The target was uS15c, a protein of the small subunit of the chloroplast ribosome. Its site was a mostly helical surface on which hydrophobic side chains lay among charged ones, and the binder was a nanobody of 120 residues.

Target sequence: MIKNLSVRPSLIPREQRGSVESQVCYLTGRIKRLTEHLDLHGRDYSSQRGLWKIVGKRKRLLIYLFKKDRLRYKSLIGQLDMRGPR

Starting nanobody: QVQLVETGGGLVQAGGSLRLSCAASGNIHSLGPMGWFRQAPGKQRELVAAIDLQGDTNYADSVKGRFTISRDNTKGSVYLQMNSLKPEDTAVYYCAAEHPLSLSGEYAYWGRGTQVTVSS

Predicted structure:
């Protein structure tokens, strides 16, 4: 039986939709891999500094999204199974 | 696995100063933002100061202008300079750290605490 899935909300062009979410997801994967790398290679200070930068960038994007669109923020956090400001 | 150990607590007269240190050991590269919390008897644990990996700080209103948090990311160390201490600053002070993937305010690692007692 084919269900009539009626509605994605129409896209509202205020920014490229999903670009913040996509960047956060990308950075989350980068942080996971880099943290695992540094767990094995603790003297790789170049990678350590890279980790510091991308952790900060991810947090700034999440703060931006929290202020701009609470529903997109909550959806993203649910996808990432994270805890944050509620 | 990371272990956090606080030092520098003690007894001090009102108006005095103390400097708390938090040393990290283990996989210090798994540390994100760090902070100091305190808990007085019969009260909830409260954030005193936090510092992220970029050095940006946040303070409880009750300590602004008196306390300064600082950090050495390479060592995973964090420090709390406490000036102009008051009896109401008496508490156990805890060092804590987020995991890099944690959201703000979700601290994964905790020290055992150090007692700070401010006498009048």
């Amino acid at each position: 039986m084919i269900k009539n899935l009626s509605v994605r909300p129409s896209l509202i062009p205020r920014e490229q939709r999903g670009s913040v979410e996509s960047q956060v997801c990308y950075l989350t994967g980068r942080i996971k891999r880099l943290t695992e790398h540094l767990d094995l290679h603790g003297r790789d200070y170049s990678s350590q500094r890279g980790l510091w930068k991308i952790v900060g960038k991810r947090k700034r994007l999440l703060i931006y999204l929290f202020k701009k669109d609470r529903l997109r923020y909550k959806s993203l956090i649910g996808q990432l199974d994270m805890r944050g400001p509620r | 696995q990371v272990q956090l150990v606080e030092t520098g607590g003690g007894l001090v007269q009102a108006g005095g100063s103390l400097r708390l240190s938090c040393a990290a050991s283990g996989n210090i590269h798994s540390l994100g933002p760090m902070g100091w919390f305190r808990q007085a008897p019969g009260k909830q644990r409260e954030l005193v100061a936090a510092i992220d990996l970029q050095g940006d700080t946040n303070y409880a209103d009750s300590v602004k202008g008196r306390f300064t948090i600082s950090r050495d990311n390479t060592k995973g160390s964090v420090y709390l300079q406490m000036n102009s201490l008051k009896p109401e600053d008496t508490a156990v002070y805890y060092c804590a750290a987020e995991h890099p993937l944690s959201l703000s305010g979700e601290y994964a690692y905790w020290g055992r605490g150090t007692q700070v007692t401010v006498s009048s």

All structures and binding effects here came from computation, and none was measured. Residues were numbered sequentially along each chain, without an antibody numbering scheme. Every replacement was made in the binder, on the best design so far, called the reference.

At the start, the binder's CDR1 loop lay along the target's Thr35, Leu38 and Asp39, and its CDR2 met Trp52 and Val55. Its CDR3 stretched from the target's Thr28 and Ile31 past Arg58 and Lys59 to Ile77.

With serine 104 changed to glycine in CDR3, predicted binding stayed about level. The serine had only grazed the target's Lys59, and glycine made no lasting contact, so there seemed to be little to lose. Lys59 exchanged one salt-bridge partner on the binder, Glu98, for another, Asp52. The starting design remained the reference.

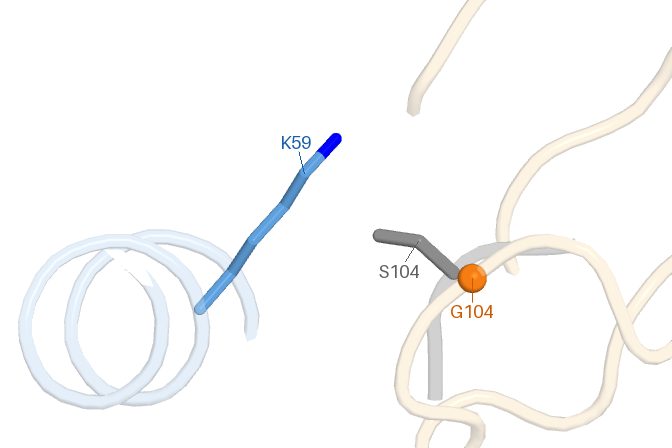
Serine 104 to glycine beside the target's Lys59, with the old side chain gray, the new one orange and target residues blue. Dashes in these pictures mark polar contacts in a single prediction; a bond that most other predictions lack is treated as absent in the text.

Next to the reference, the design taking glutamine 54 to alanine was predicted to bind worse. This CDR2 glutamine had hydrogen-bonded to the backbone of the target's Trp52, which a methyl side chain cannot do. The variant could not be placed reliably on the target, so the cause stayed uncertain, and glutamine was kept.

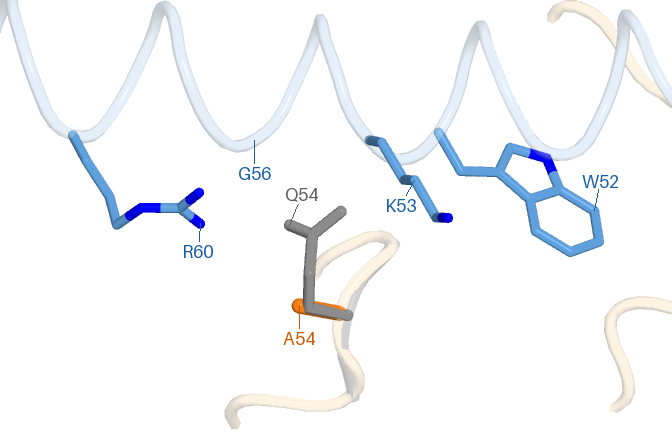
Glutamine 54 to alanine, laid onto the earlier design's pose, with the target's Trp52, Lys53, Gly56 and Arg60.

Changing serine 104 to arginine gave a firmer modelled hold on the target. Where serine had brushed Lys59, the long, positively charged arginine reached the target's Asp81 and formed a salt bridge. Nearby, the binder's Pro100 and Leu103 gained contacts with the target's Val55 and Leu80, suggesting a better seated CDR3. This design became the reference.

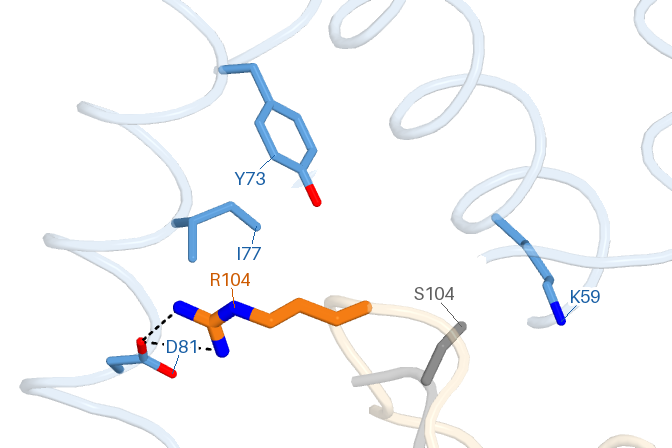
Serine 104 to arginine, with the target's Lys59, Tyr73, Ile77 and Asp81.

Replacing leucine 103 with valine decreased the computed affinity. The leucine had rested against the target's Ile77 and Leu80, with its backbone hydrogen-bonded to Tyr73. The shorter valine kept Ile77 and met Leu62 but lost the other partners, perhaps because it fitted this hydrophobic patch less well in that loop. The replacement was set aside.

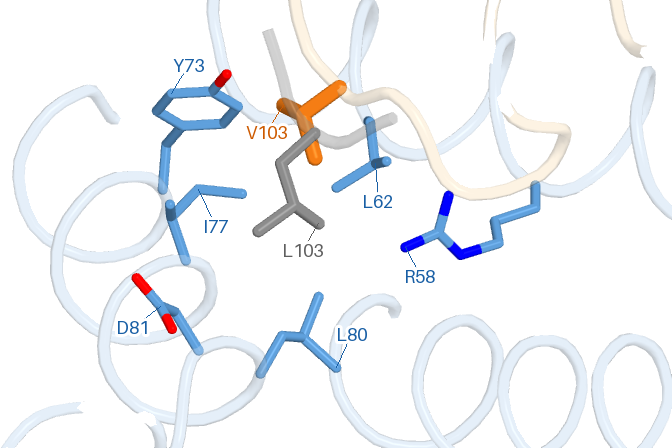
Leucine 103 to valine, with the target's Leu62, Tyr73, Ile77 and Leu80.

The design combining proline 100 to valine with leucine 103 to valine was predicted to enhance affinity. Proline had touched the target's Val55, whereas Val100 spanned both Val55 and Ile31. Val103 again lacked the bond to Tyr73, but now retained Ile77 and Leu80. Since Val103 alone had been unfavorable, the gain probably depended on Val100, either directly or through a loop shape that suited its neighbor. Both replacements entered the reference.

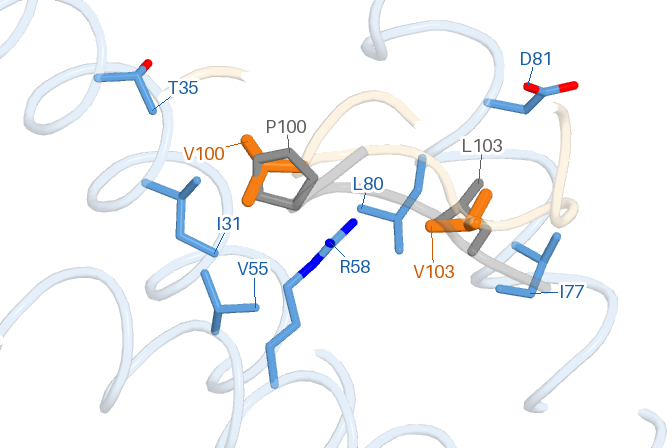
Proline 100 to valine and leucine 103 to valine, with the target's Ile31, Val55, Ile77 and Leu80.

Given asparagine 27 to aspartate together with aspartate 52 to leucine, predicted binding dropped sharply. The binder's Asn27 had hydrogen-bonded to the backbone of the target's Thr35 and lain against Asp39, while its Asp52 had paired with the target's Lys59. No dependable pose emerged for the variant. Placing a negative charge beside Asp39 and removing one beside Lys59 could each have hurt, and their effects could not be separated. Neither was kept.

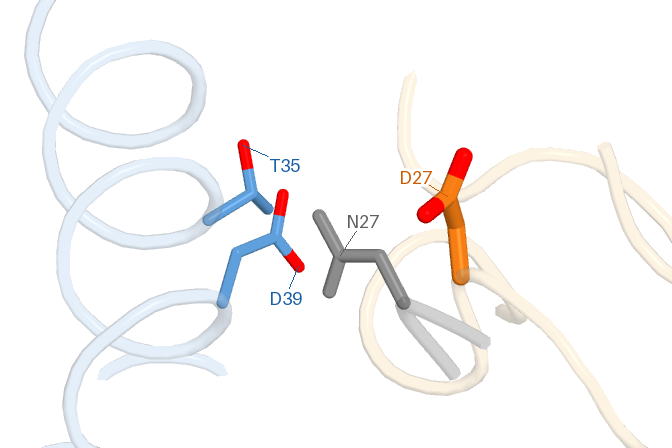
Asparagine 27 to aspartate, with the target's Thr35 and Asp39.

With serine 30 changed to threonine in CDR1, the binder was predicted to bind better than the reference. Serine had no stable partner by this stage, and threonine only brushed the target's Thr35, too little to explain the gain. Its branched side chain may have steadied the loop, since the binder's neighboring His29 gained a hydrogen bond to the target's Asp39. Thr30 was carried forward.

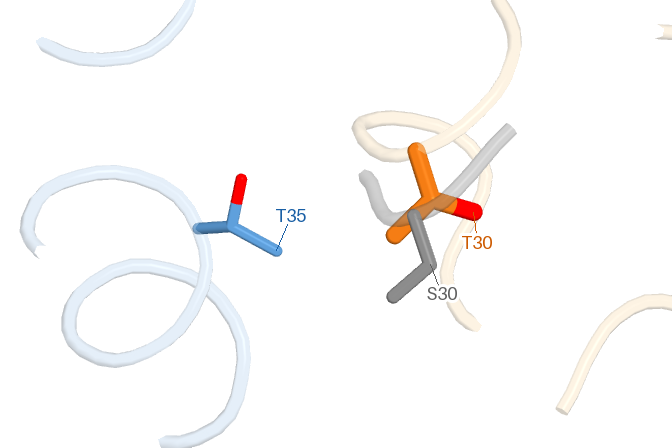
Serine 30 to threonine, with the target's Thr35.

After arginine 104 was changed to glutamine, the modelled hold was neither clearly firmer nor looser. Arginine had by now lain along the target's Ile77 as well as pairing with Asp81, and glutamine kept only Ile77. The salt bridge therefore appeared dispensable here, and the earlier advantage over serine may have owed as much to length as to charge. Arginine stayed in the reference.

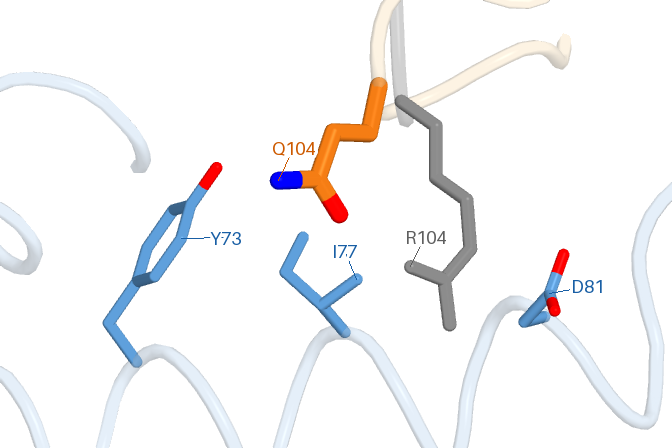
Arginine 104 to glutamine, with the target's Tyr73, Ile77 and Asp81.

Replacing valine 100 with isoleucine did not appreciably alter the computed affinity. Both residues touched the target's Val55 and made a backbone hydrogen bond to Arg58, but isoleucine traded Ile31 for Leu51. One hydrophobic partner seemed as useful as the other, and valine was retained.

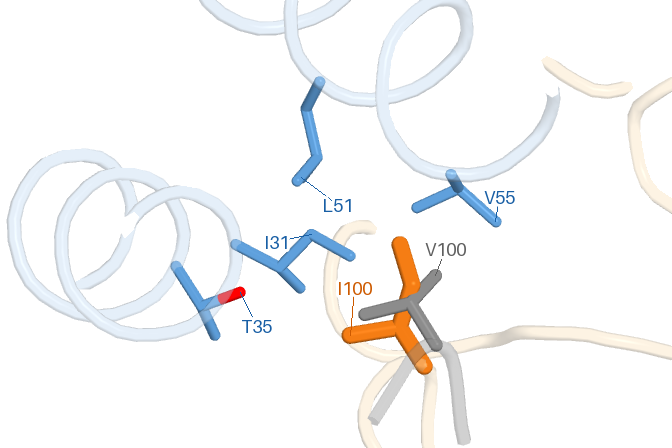
Valine 100 to isoleucine, with the target's Ile31, Thr35, Leu51 and Val55.

Leucine 53 to phenylalanine, in CDR2, was predicted to lower affinity. Leucine had fitted against the target's Trp52 and Val55, while phenylalanine met only Trp52, and the binder's Asp52 lost its salt bridge to Lys59. The rigid ring may have been too bulky for this spot. Leucine stayed.

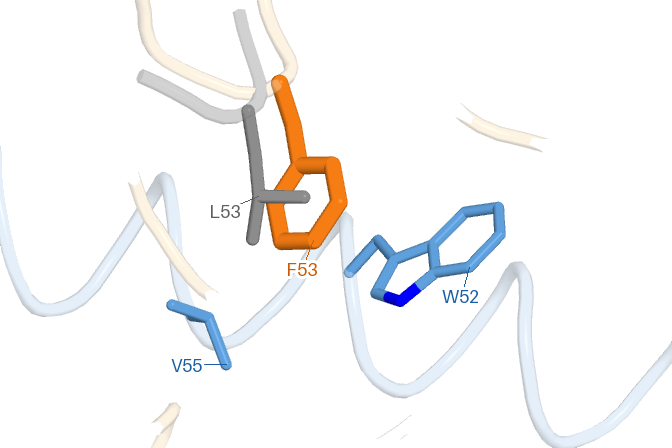
Leucine 53 to phenylalanine, with the target's Trp52 and Val55.

With histidine 29 changed to tryptophan, predicted binding rose. Histidine had lain against the target's Thr35, Leu38 and Asp39, hydrogen-bonding to Asp39 and the Thr35 backbone. Tryptophan gave up those bonds, bonded instead to the Leu38 backbone, and extended beyond Thr35 and Leu38 to Gln48 and Leu51. Its larger ring probably covered more nonpolar surface between the helices while still offering an NH donor. The binder's Asn27 also regained its contacts with Thr35 and Asp39, and this design became the reference.

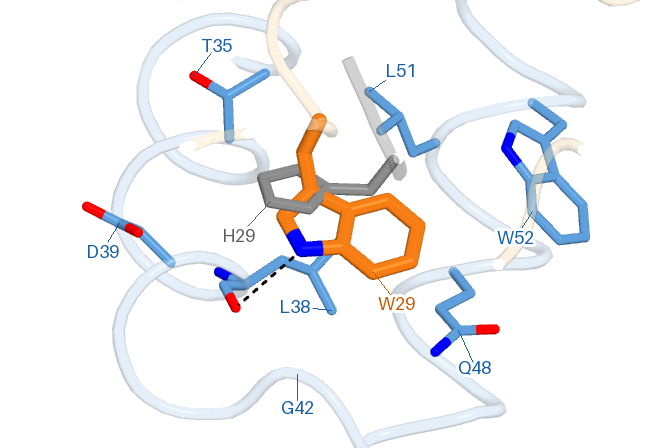
Histidine 29 to tryptophan, with the target's Thr35, Leu38, Asp39, Gln48 and Leu51.

The design taking glycine 105 to phenylalanine was predicted to bind about as well as the reference. Glycine had scarcely reached the target's Met1, whereas the ring settled against Lys59, Leu62 and Ile63. Meanwhile the binder's Asp52 lost its salt bridge to Lys59, which may have offset the added packing. Glycine was kept.

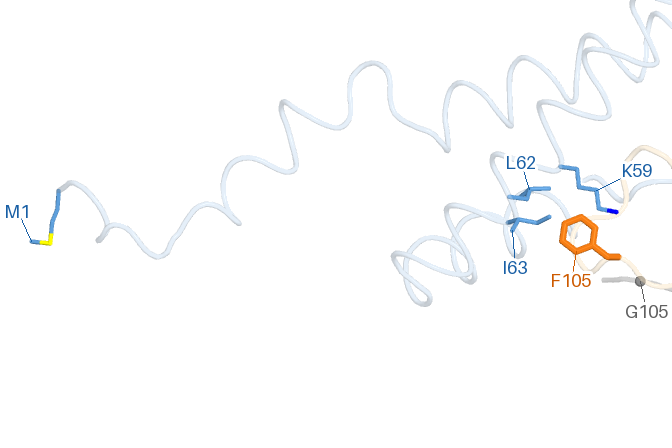
Glycine 105 to phenylalanine, with the target's Met1, Lys59, Leu62 and Ile63.

Changing asparagine 27 to serine loosened the modelled hold. The shorter serine lost the hydrogen bond to the target's Thr35 backbone and only skimmed Asp39. The binder's Trp29 also shifted toward Asp39, leaving Leu51 and its bond to the Leu38 backbone, which suggested that the asparagine had helped position the ring. The reference was unchanged.

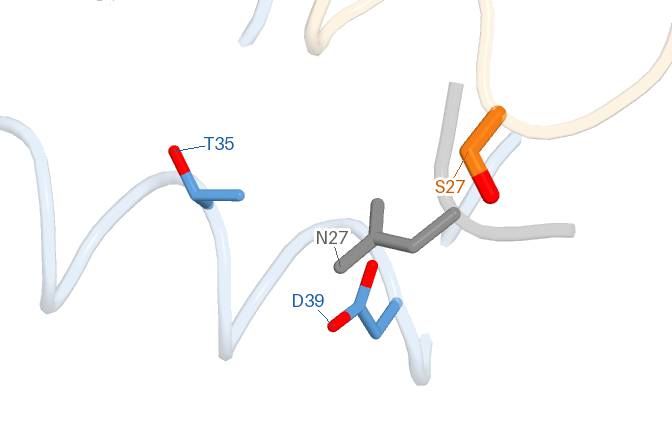
Asparagine 27 to serine, with the target's Thr35 and Asp39.

Replacing asparagine 27 with methionine decreased the computed affinity. Methionine was long enough to lie against the target's Asp39, but had no side-chain donor for the Thr35 backbone, and the binder's Trp29 again lost its bond to Leu38. Taken with serine, this suggested that the position needed both reach and a hydrogen-bond donor. Asparagine remained.

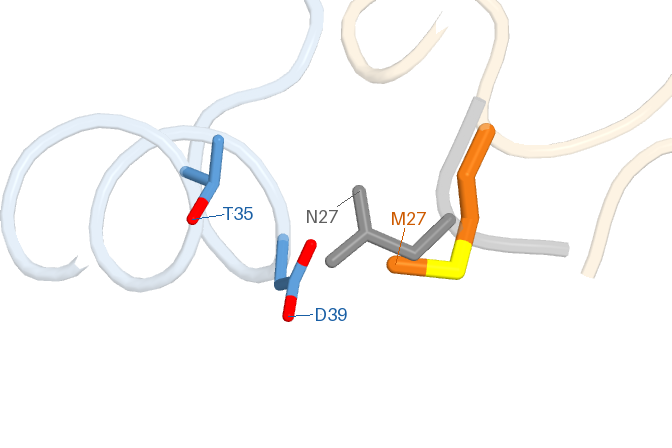
Asparagine 27 to methionine, with the target's Thr35 and Asp39.

Leucine 101 to asparagine was predicted roughly to preserve affinity. Leucine had touched the target's Thr28 and Ile31, with its backbone bonded to Arg58. The similarly sized asparagine kept these partners and added a hydrogen bond to the Thr28 backbone, perhaps repaying the cost of burying a polar group. The reference kept leucine.

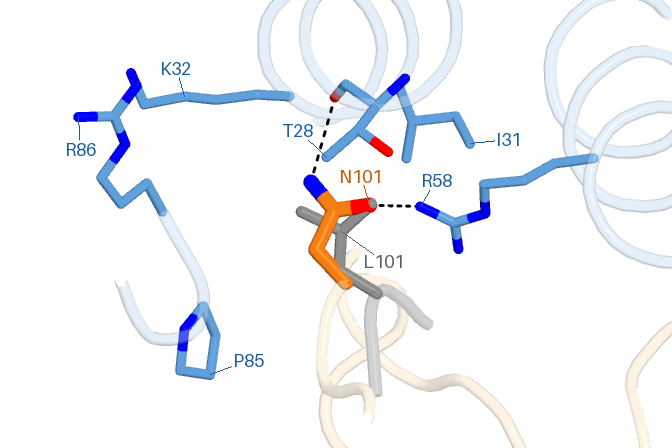
Leucine 101 to asparagine, with the target's Thr28, Ile31 and Arg58.

Given leucine 53 to valine, predicted binding stayed about level. Like phenylalanine, valine kept the target's Trp52 and lost Val55, so bulk seemed a better explanation for phenylalanine's result than that lost contact. The binder's Gln54 also lost its hydrogen bond to Trp52 without evident cost, a warning against blaming the Ala54 result on that bond alone. Leucine was retained.

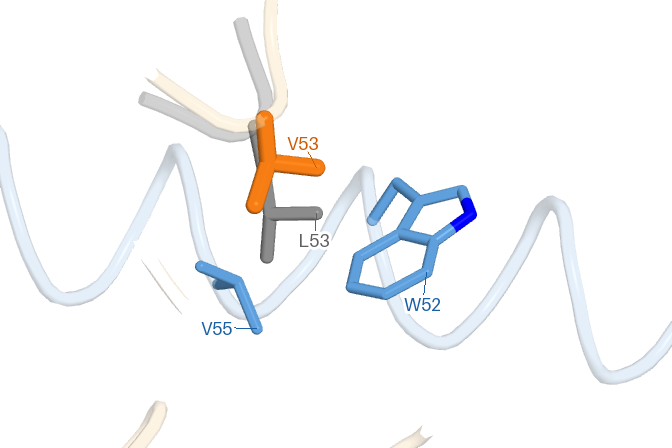
Leucine 53 to valine, with the target's Trp52 and Val55.

Next to the reference, the design taking serine 102 to glutamine was predicted to bind worse. Serine had lightly touched the target's Arg58 and Pro85, and glutamine found no lasting partner. So small a change in contacts did not explain the outcome. Serine stayed.

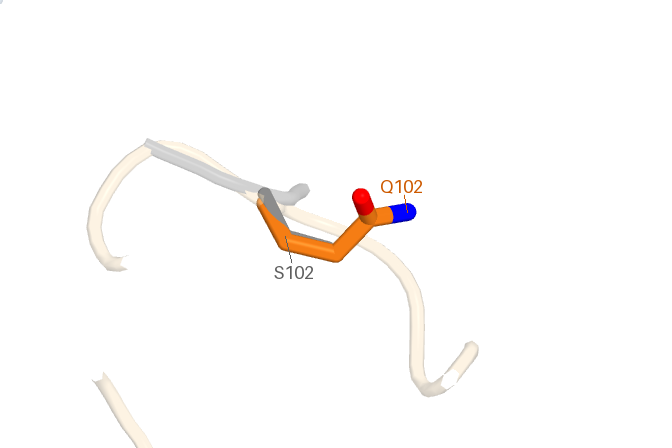
Serine 102 to glutamine, with no target residue close enough to be drawn.

Combining leucine 101 to valine with valine 103 to leucine gave a looser modelled hold. Val101 kept the target's Ile31 and Arg58 but exchanged Thr28 for Lys32. Leu103 kept Ile77 and left Leu80 for Arg58, Leu62 and Met82. In CDR1, the binder's Asn27 and Trp29 lost their bonds to the target's backbone, hinting that the whole binder had shifted. Neither replacement could be singled out, and both were set aside.

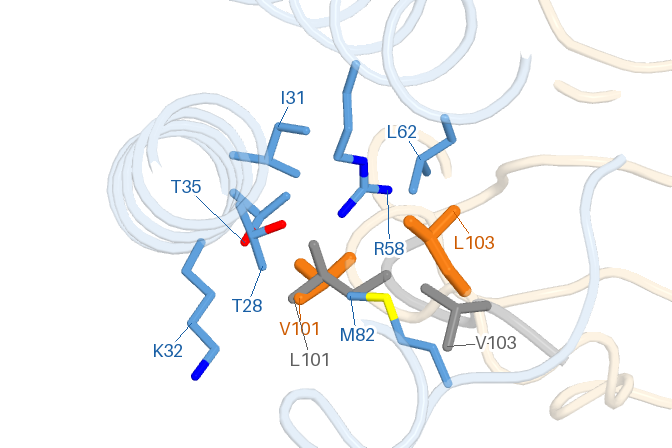
Leucine 101 to valine and valine 103 to leucine, with the target's Thr28, Ile31, Lys32, Arg58, Leu62 and Met82.

Changing threonine 30 to lysine along with leucine 101 to phenylalanine greatly decreased the computed affinity. Lysine left the target's Thr35 and only grazed Asp39 and Arg86. Phenylalanine kept leucine's partners and spread onto Lys32, Gly84 and Pro85, yet the binder's Asn27 and Trp29 again lost their bonds to the Thr35 and Leu38 backbone. Either larger side chain might have displaced CDR1, and neither was adopted.

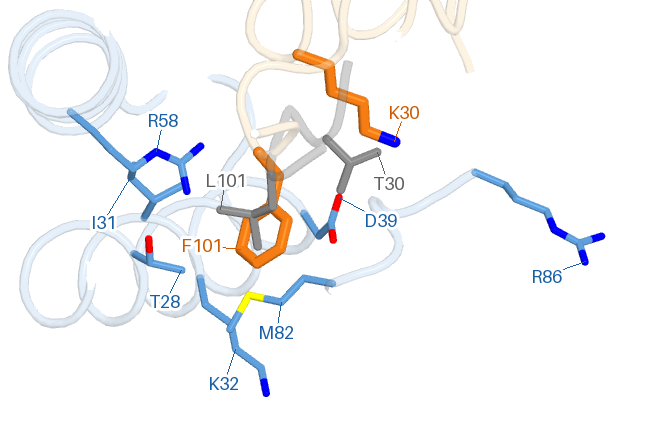
Threonine 30 to lysine and leucine 101 to phenylalanine, with the target's Thr28, Ile31, Lys32, Asp39 and Arg86.

The best design overall was thus the one that introduced Trp29, and it also carried Thr30, Val100, Val103 and Arg104. It was predicted to bind far better than the starting nanobody, with a confidently modelled interface.

Final nanobody: QVQLVETGGGLVQAGGSLRLSCAASGNIWTLGPMGWFRQAPGKQRELVAAIDLQGDTNYADSVKGRFTISRDNTKGSVYLQMNSLKPEDTAVYYCAAEHVLSVRGEYAYWGRGTQVTVSS

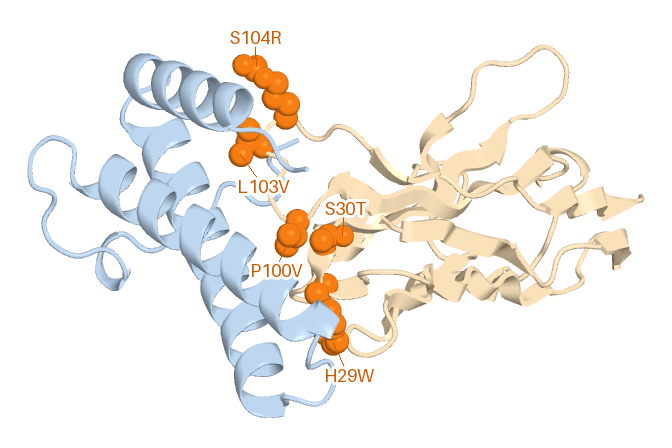
The final complex, with the target pale blue, the binder pale orange and the side chains that differ from the start as orange spheres.

Against this target, the predictions favored a CDR1 anchored by asparagine at 27, bonded to the target's Thr35 backbone, and tryptophan at 29, reaching Leu38, Gln48 and Leu51, with threonine at 30 in support. In CDR2 they favored leucine or valine at 53 against the target's Trp52, and glutamine at 54. In CDR3 they favored valine or isoleucine at 100 against the target's Val55, leucine or asparagine at 101 beside Thr28 and Ile31, and serine at 102. Valine at 103 suited the target's Ile77 and Leu80, but only in company with the replacement at 100. Position 104 did best with a long polar side chain near the target's Ile77 and Asp81, whether charged or not.

The predictions disfavored serine or methionine at 27, phenylalanine at 53, alanine at 54 and glutamine at 102. They also disfavored the pairs Asp27 with Leu52, Val101 with Leu103, and Lys30 with Phe101, although the blame within each pair stayed unresolved. Extra contact in CDR3 did not ensure better predicted binding, least of all when CDR1 lost its hydrogen bonds to the target's backbone.